Refining an antibody Fv against a DUF4253 domain-containing protein

The target is a DUF4253 domain-containing protein from an unclassified Nocardiopsis: MNTEEAVERLEEHITNTVAVLPETLELEPVGPVIKGASCDDPTDGGSQDRVMAARSYWLTGLPVEDNEANAELLHQYWTDHGYVMVHDDRPDDMYIAVRNEEDAFSLALRSNIDGKLSISASSPCFWPEGTPPA

The starting Fv, numbered sequentially along each chain, is: VH: EVKLEESGGGLVQPGGSMKLSCAASGFGRLDPKNDWVRQSPEKGLEWVAEIYNFMGFIAIHYAESVKGRFTVSRDDSKSSVYLQMNSLRAEDTGIYYCSGGAREYWGQGTLVTVSA VL: QVVLTQSPGIMSASPGEKVTITCSASSSDDYTYWFQQKPGTSPKLWIYSTHILMSGVPARFRGSGSGTSYSLTISRMEAEDAATYYCQQWDDYTYTFGGGTKLEIK

In silico complex, binder last:
Amino acid sequence: MNTEEAVERLEEHITNTVAVLPETLELEPVGPVIKGASCDDPTDGGSQDRVMAARSYWLTGLPVEDNEANAELLHQYWTDHGYVMVHDDRPDDMYIAVRNEEDAFSLALRSNIDGKLSISASSPCFWPEGTPPA
Amino acid sequence: EVKLEESGGGLVQPGGSMKLSCAASGFGRLDPKNDWVRQSPEKGLEWVAEIYNFMGFIAIHYAESVKGRFTVSRDDSKSSVYLQMNSLRAEDTGIYYCSGGAREYWGQGTLVTVSA
Amino acid sequence: QVVLTQSPGIMSASPGEKVTITCSASSSDDYTYWFQQKPGTSPKLWIYSTHILMSGVPARFRGSGSGTSYSLTISRMEAEDAATYYCQQWDDYTYTFGGGTKLEIK
């Protein structure tokens, strides 16, 4: 998997996940897509030349009073589609984090102090060109 | 409610080093994305660095003006973010803010003065 | 890297006046943030994603713009709106603030 493919998979994970939410949903970028960020996980045995990709969106167009119901829709989607629950801190904190067992991509749902939801996705570590350098 | 508090600022000579700390209180959980932003009368607000931690994966970016001299890190067990500043210059003088949630939450700032 | 130019650098307005602060970008980007800062305090996120008000921001505030031109508008100036306003954008991993607009009450 190269950088372009990793970004494409991030967006696919997000798009498929949020498709279970109401039609009033609009995705607003929190910031630019992260590409080529240095991978700092020393426990996976990888070189420091590996990178990761990540993306976050605000989930707008959803009433705050519906947050618990919408979080449950995402939880159910993830459970049904091969994601493992890493965190579910409800009701104390609106924070759900998952990892896909097939491709190791991770996603999280979080609310801010005003109850506004965001969705984030990140790739595992990968080589920018898709294979280790020669 | 998340509350951020910076510490570690003070007076330092050019070429010196200093380490800033940013502690989260309230719910105590650091956001996945934290930033350092500084402010001076000459330059206004200037972004310094970001650290993005998502489930054990860390992405770090620096402003070109500080790259190679500053190192950002975080310790989730202490709900804290750090900024190690080396080879300090007069132009690094300013109030340093820690922020989280894509700059939604800001601390009160800590003053760094780099002067001979 | 994007360069943000705010205009004006300083202005005064009487209560009830309409205020417009502009932010011009050297390159096109649809993601503009606005921050309000009062003396002795840290900046506060005021408007995000160009037009969405943060919780607690009065409805008299409006964010607008596209391409290289963005603005913050106050429909009717109030004394509490006197502050310095900064716009902010990003380009890849680089975040840039405008130089600020100091808004004073007459």

All structures and binding effects here are computed by a model rather than measured.

Under heavy-chain M55L+I58S, binding to the target is predicted to be better. Heavy-chain L55 keeps methionine's contacts with target V86 and S106 and adds A97, so a branched side chain may fit this largely nonpolar patch better. Heavy-chain I58 only grazes the target and serine makes no lasting contact, while neighboring A59 now meets target I34. Either mutation could be responsible, and both enter the parent sequence.

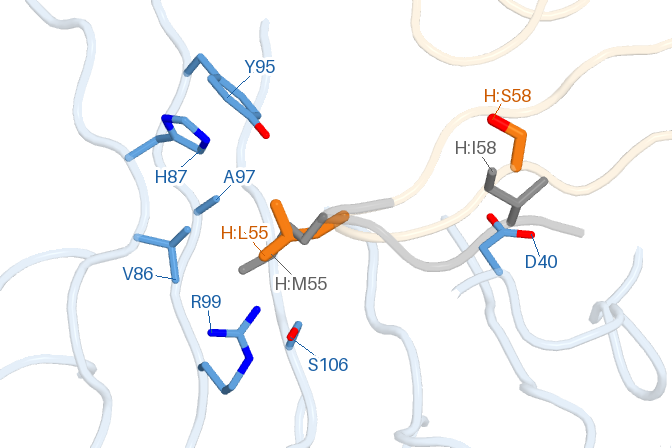
Heavy-chain M55L+I58S, with old side chains in gray, new ones in orange and target residues, including V86, A97 and S106, in blue. The close-ups each come from a single predicted structure, whose polar contacts are dashed; some don't hold up in repeat predictions, and the text doesn't count them.

Against the target, heavy-chain F57R with light-chain Y33N+S49R makes for a far worse predicted binder. In the parent sequence, heavy-chain F57 lies against target A37, M52, A54 and S122, and light-chain S49 hydrogen-bonds to target E28. Arginine may suit these sites poorly, but the model cannot place the candidate reliably, and it is dropped.

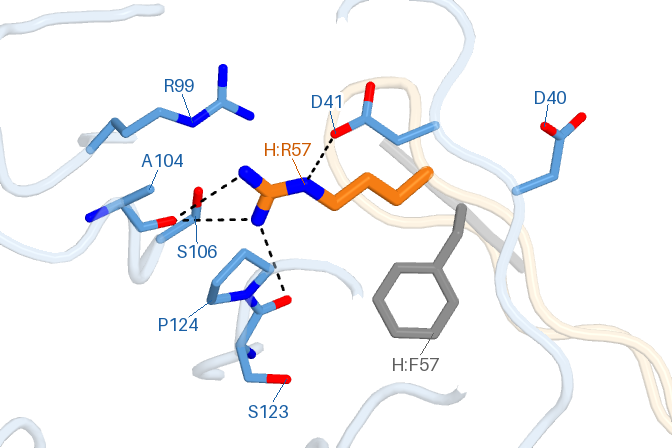
Heavy-chain F57R near target D40, D41, R99 and P124.

The next candidate carries heavy-chain L55T+F57R, and the prediction is reduced binding. Threonine gains a hydrogen bond to target S122 but leaves V86 and A97. Arginine forms a salt bridge with target D41 but keeps only M52 among the ring's partners. The new polar contacts apparently fail to repay the lost nonpolar packing, and the parent sequence stays.

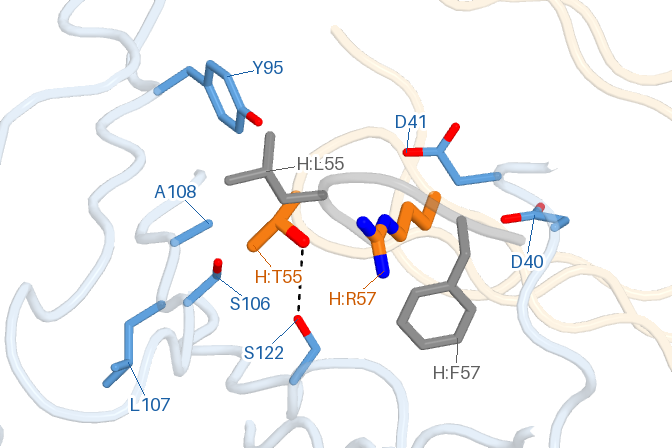
Heavy-chain L55T+F57R near target D41, S106 and S122.

What heavy-chain Y52F+L55G+E104Y with light-chain Y31F does to predicted binding is weaken it greatly. The heavy-chain mutations remove the hydroxyl bonded to target S56, the leucine covering target V86 and A97, and the charge paired with target K116. Without a dependable pose, these losses cannot be weighed separately. None of the mutations is kept.

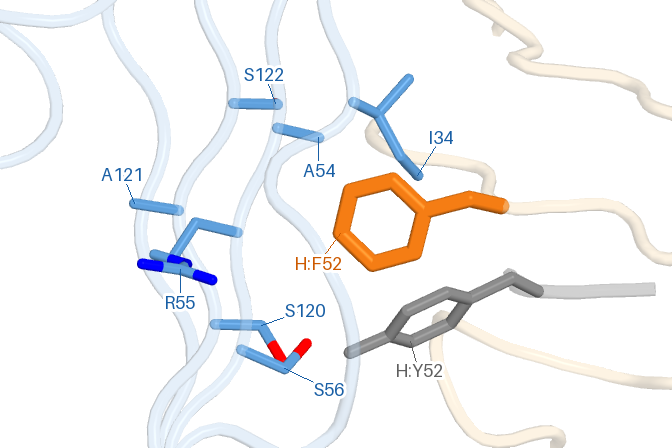
Heavy-chain Y52F near target I34, A54 and S56.

Under heavy-chain E104A with light-chain Y95I, modelled binding is far worse. Alanine cannot keep glutamate's salt bridge to target K116, whereas light-chain Y95 only brushes target P32 in the parent sequence. That makes the lost charge a plausible cause, although the new complex is too uncertain to confirm it. The candidate is discarded.

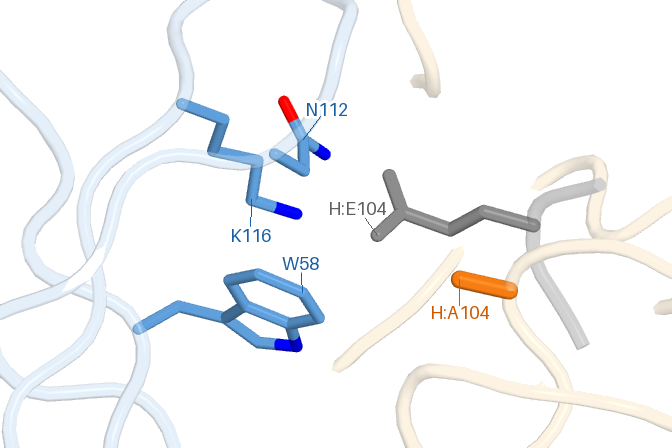
Heavy-chain E104A near target W58, N112 and K116.

Heavy-chain R29Y with light-chain Y31F+Y95N makes for a much poorer binder in the prediction. Heavy-chain R29 gives up the charge that pairs with target D93, and light-chain Y31, which rests on target P29, loses its hydroxyl. No trustworthy arrangement emerges to show what the replacements do, and the parent sequence stands.

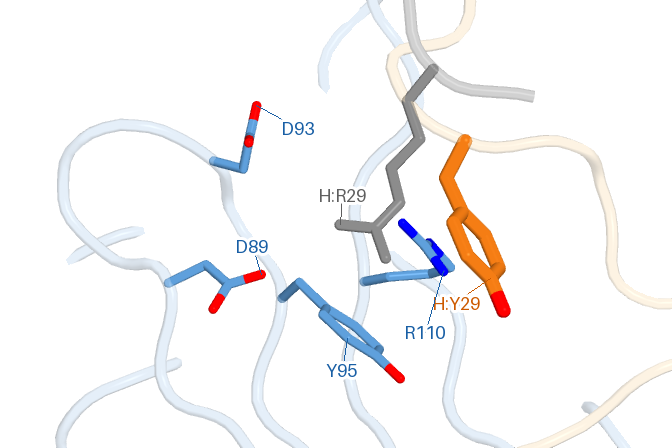
Heavy-chain R29Y near target D89, D93, Y95 and R110.

Next comes heavy-chain K33Y, predicted to enhance binding greatly. Lysine hardly reaches target V30, while tyrosine sits against V30 and S56 and hydrogen-bonds to S56, taking that role from heavy-chain Y52. A ring tipped with a hydroxyl probably suits this pairing of a nonpolar and a polar residue better than a flexible, charged chain. Heavy-chain R29 also trades target D93 for H87. This mutation acts alone, so it earns the credit and joins the parent sequence.

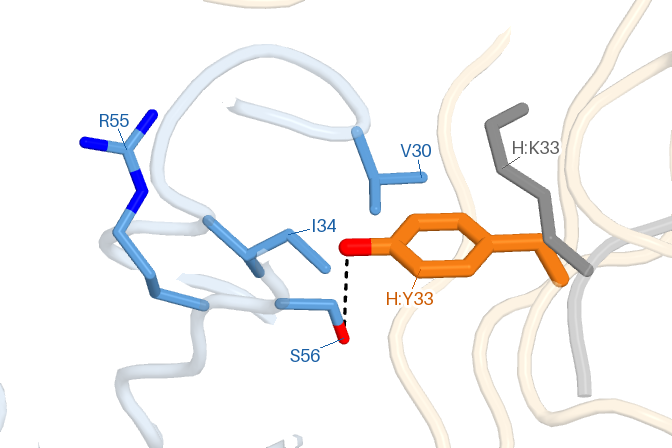
Heavy-chain K33Y near target V30, I34 and S56.

What heavy-chain Y52W+S58Y does to computed binding is leave it about as is. The pose shifts, and tryptophan contacts target V30 and G31 in place of I34 and A54. Heavy-chain position 58 remains marginal even with a large ring. The candidate seems to exchange contacts for others of similar worth, and it is not adopted.

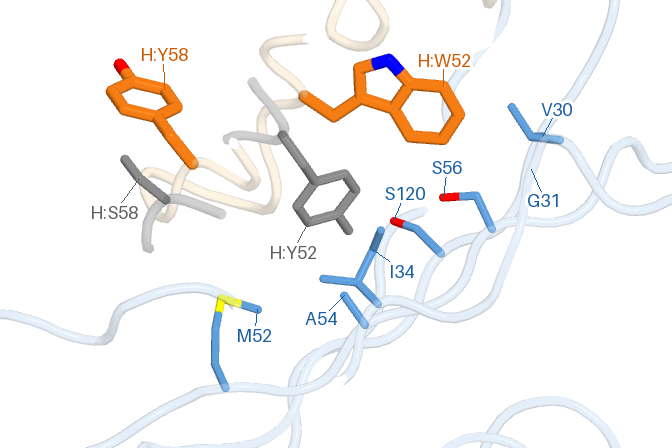
Heavy-chain Y52W+S58Y near target V30, G31, I34 and A54.

Under heavy-chain R29N+P32Y with light-chain Y48D, binding is expected to be far worse. Asparagine loses arginine's salt bridge to target D89, hydrogen bond to H87 and packing against Y95. The new tyrosine meets target R110, as proline does. Light-chain D48 pairs with target K116 but abandons W58 and T60, and the pose moves. The new charge pair seems a poor return for these losses, so the parent sequence remains.

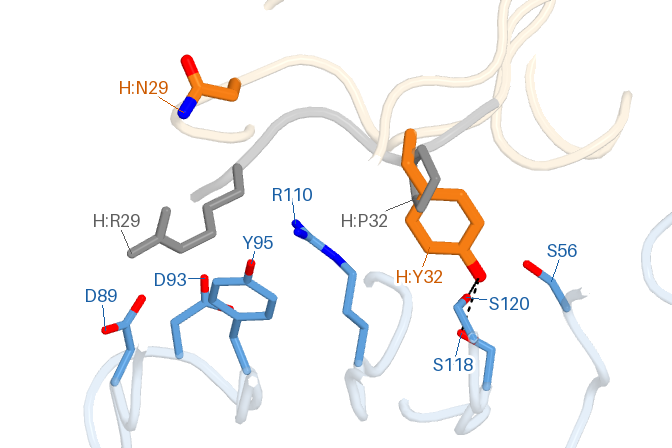
Heavy-chain R29N+P32Y near target D89, D93, Y95 and R110.

Heavy-chain G28K makes for an essentially unchanged binder in the model. Glycine scarcely meets the target, whereas lysine lies along target D92 and D93 and hydrogen-bonds to the D92 backbone. Meanwhile heavy-chain R29 leaves target H87 for D93 and approaches the like-charged R110, which may cancel the benefit. The candidate is set aside.

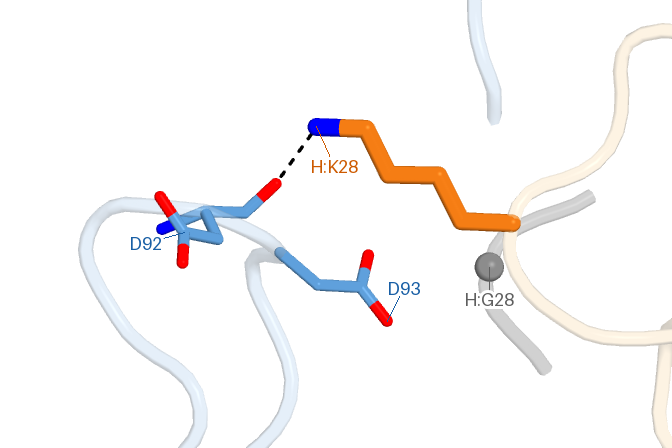
Heavy-chain G28K near target D92 and D93.

For heavy-chain G101K with light-chain I52L+D92K, the prediction is sharply reduced binding. Heavy-chain K101 reaches target N112 and the S111 backbone, but places a positive charge beside target R110, where repulsion is plausible. Light-chain L52 keeps target E28 and loses T60, while light-chain position 92 stays peripheral. The parent sequence is retained.

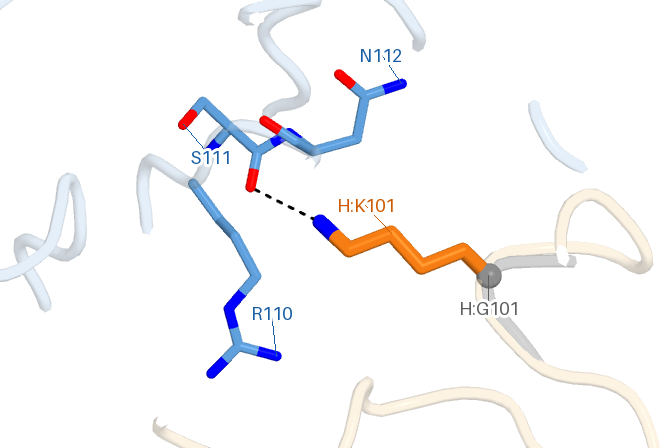
Heavy-chain G101K near target R110, S111 and N112.

What heavy-chain R29M+Y33W+F57I with light-chain Y95V does to modelled binding is weaken it severely. Methionine holds none of arginine's contacts with target H87, D89 and Y95. Tryptophan still covers target V30 but lacks the hydrogen bond to S56. Isoleucine keeps target M52 without C39 or C125, and valine lets go of target P32. Any of these losses could matter, and the candidate is dropped.

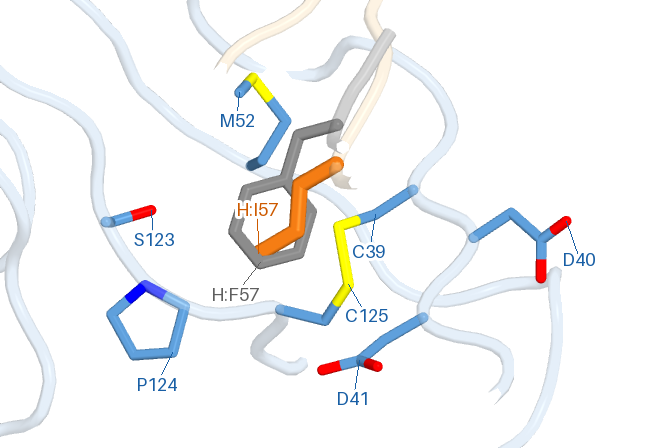
Heavy-chain F57I near target C39, M52 and C125.

Under heavy-chain Y33F+Y52M+A59I+R103Y, predicted binding is much worse. Heavy-chain F33 has no stable contact, suggesting that tyrosine's hydroxyl helps seat the ring at target S56. Methionine loses most of the packing at target I34 and A54, and heavy-chain Y103 finds no partner. Isoleucine extends its contact from target I34 to A37 and M52, but that does not rescue the candidate, which is discarded.

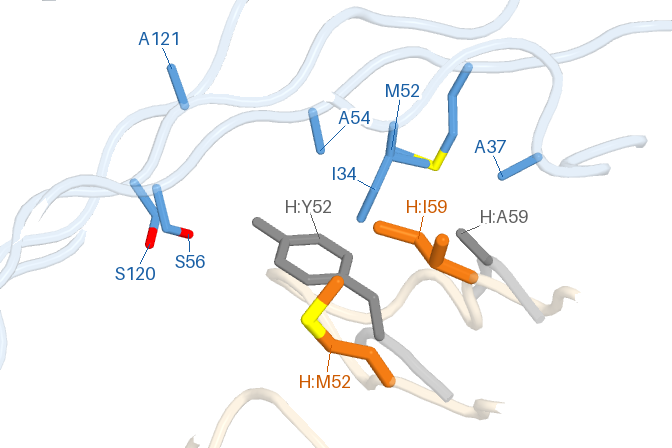
Heavy-chain Y52M+A59I near target I34, A37, M52 and A54.

Heavy-chain F57W+R103N with light-chain Y48H+S55Y makes for a far weaker predicted binder. Tryptophan retains only target M52, and histidine leaves target W58, T60 and K116 for E28 and the P29 backbone. Neither heavy-chain N103 nor light-chain Y55 engages steadily. Heavy-chain Y33 also loses its hydrogen bond to target S56, so part of the cost may be indirect. The parent sequence stays.

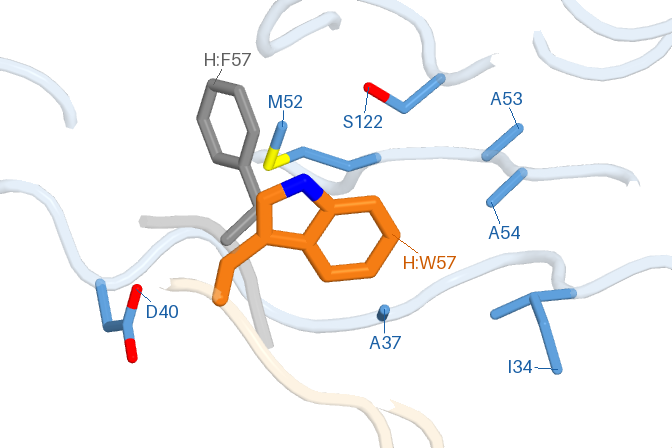
Heavy-chain F57W near target I34, A37, M52 and A54.

The next candidate is heavy-chain G28K+D31Q+F54L+A102F, and the prediction is enhanced binding. Lysine lies against target D89, and glutamine hydrogen-bonds to target R110, which aspartate only skims. Leucine keeps target S106, L107 and A108 while releasing S120 and S122, and heavy-chain Y52 now hydrogen-bonds to target S122. Phenylalanine covers target V30 and G31, plausibly filling space that alanine leaves empty. Heavy-chain G28K is neutral alone, so the gain probably needs at least one of its companions. All enter the parent sequence.

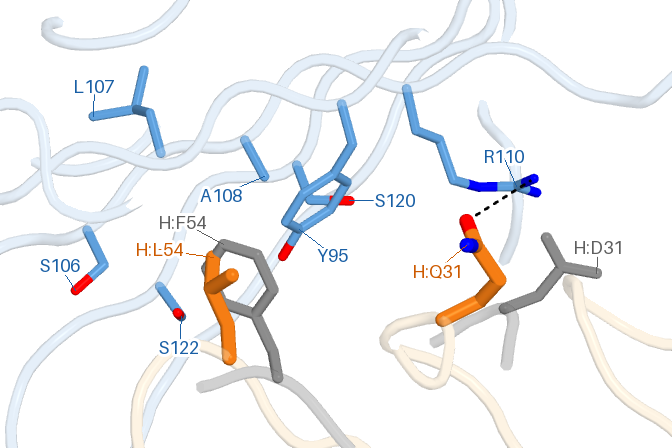
Heavy-chain D31Q+F54L near target S106, L107, A108 and R110.

What heavy-chain L55Y does to predicted binding is weaken it. Leucine touches target V86, A97, R99 and S106, with a hydrogen bond from its backbone to R99, whereas tyrosine keeps only V86. The long, flat ring probably fits this patch less well than a compact aliphatic group. Leucine stays.

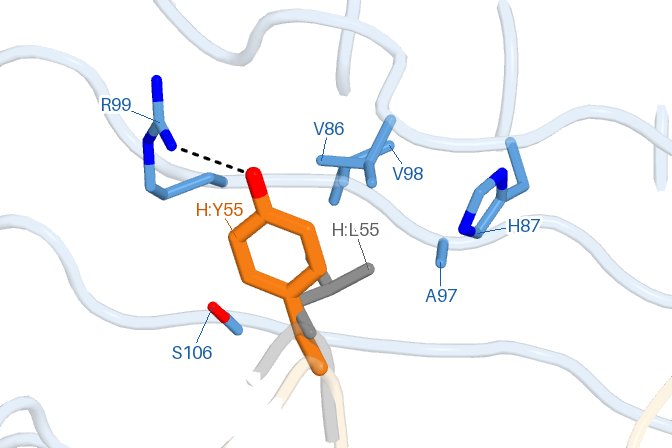
Heavy-chain L55Y near target V86, A97, R99 and S106.

Under heavy-chain Q31P+P32L+F57T, computed binding is better. Proline gives up glutamine's hydrogen bond to target R110, leucine makes only glancing contacts, and threonine keeps just target M52, so the new side chains' contacts do not explain the gain. Elsewhere, the backbones of heavy-chain R29 and L30 now hydrogen-bond to target R110, and heavy-chain R103 bonds to the backbone of target V30. Moving the proline may reshape the loop favorably. These mutations are carried forward together.

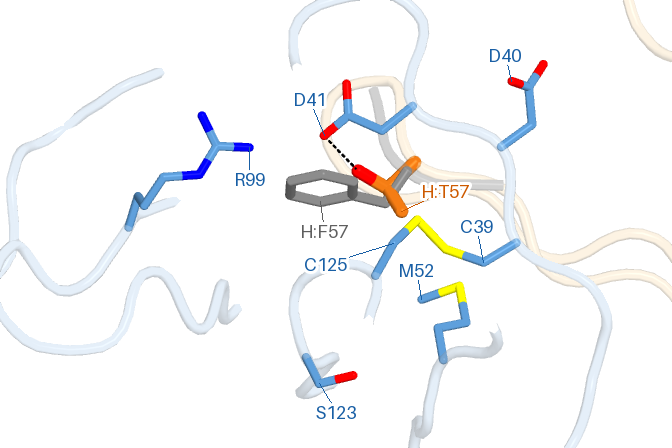
Heavy-chain F57T near target D41, M52 and R99.

This candidate is the best overall and is predicted to bind far better than the start, with a confidently modelled interface. It carries heavy-chain G28K+D31P+P32L+K33Y+F54L+M55L+F57T+I58S+A102F and the original light chain: VH: EVKLEESGGGLVQPGGSMKLSCAASGFKRLPLYNDWVRQSPEKGLEWVAEIYNLLGTSAIHYAESVKGRFTVSRDDSKSSVYLQMNSLRAEDTGIYYCSGGFREYWGQGTLVTVSA VL: QVVLTQSPGIMSASPGEKVTITCSASSSDDYTYWFQQKPGTSPKLWIYSTHILMSGVPARFRGSGSGTSYSLTISRMEAEDAATYYCQQWDDYTYTFGGGTKLEIK

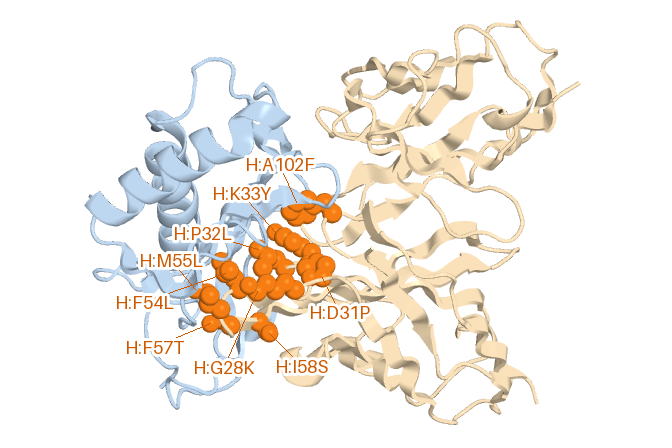
The whole final complex, with the target in pale blue, the binder in pale orange and side chains that differ from the start as orange spheres.

The predictions favor nonpolar packing across the target's strands, supported by well-placed hydrogen bonds. The clearest preference is tyrosine at heavy-chain 33, bonded to target S56. Leucine at heavy-chain 55 suits target V86 and A97 better than tyrosine does. With less direct support, the model favors heavy-chain Y52 at target I34 and S122, heavy-chain L54 along target S106 to A108, and heavy-chain F102 against target V30 and W58.

Charge appears to matter locally. Heavy-chain K28 and R29 pair with target D89, and every candidate replacing that arginine or heavy-chain E104 fares far worse, though always alongside other mutations. Target R110 is met by backbone hydrogen bonds, and adding a positive charge beside it looks risky. Heavy-chain 57 need not be aromatic, since the best design has threonine there.

On the light chain, the predictions favor keeping aromatic Y31, Y33, W90 and Y95 along target P29 to P32, and light-chain Y48 against target W58 and K116, although no light-chain mutation is tested alone. They generally disfavor giving up established packing for a new salt bridge, or losing the hydrogen bond from heavy-chain Y33 to target S56.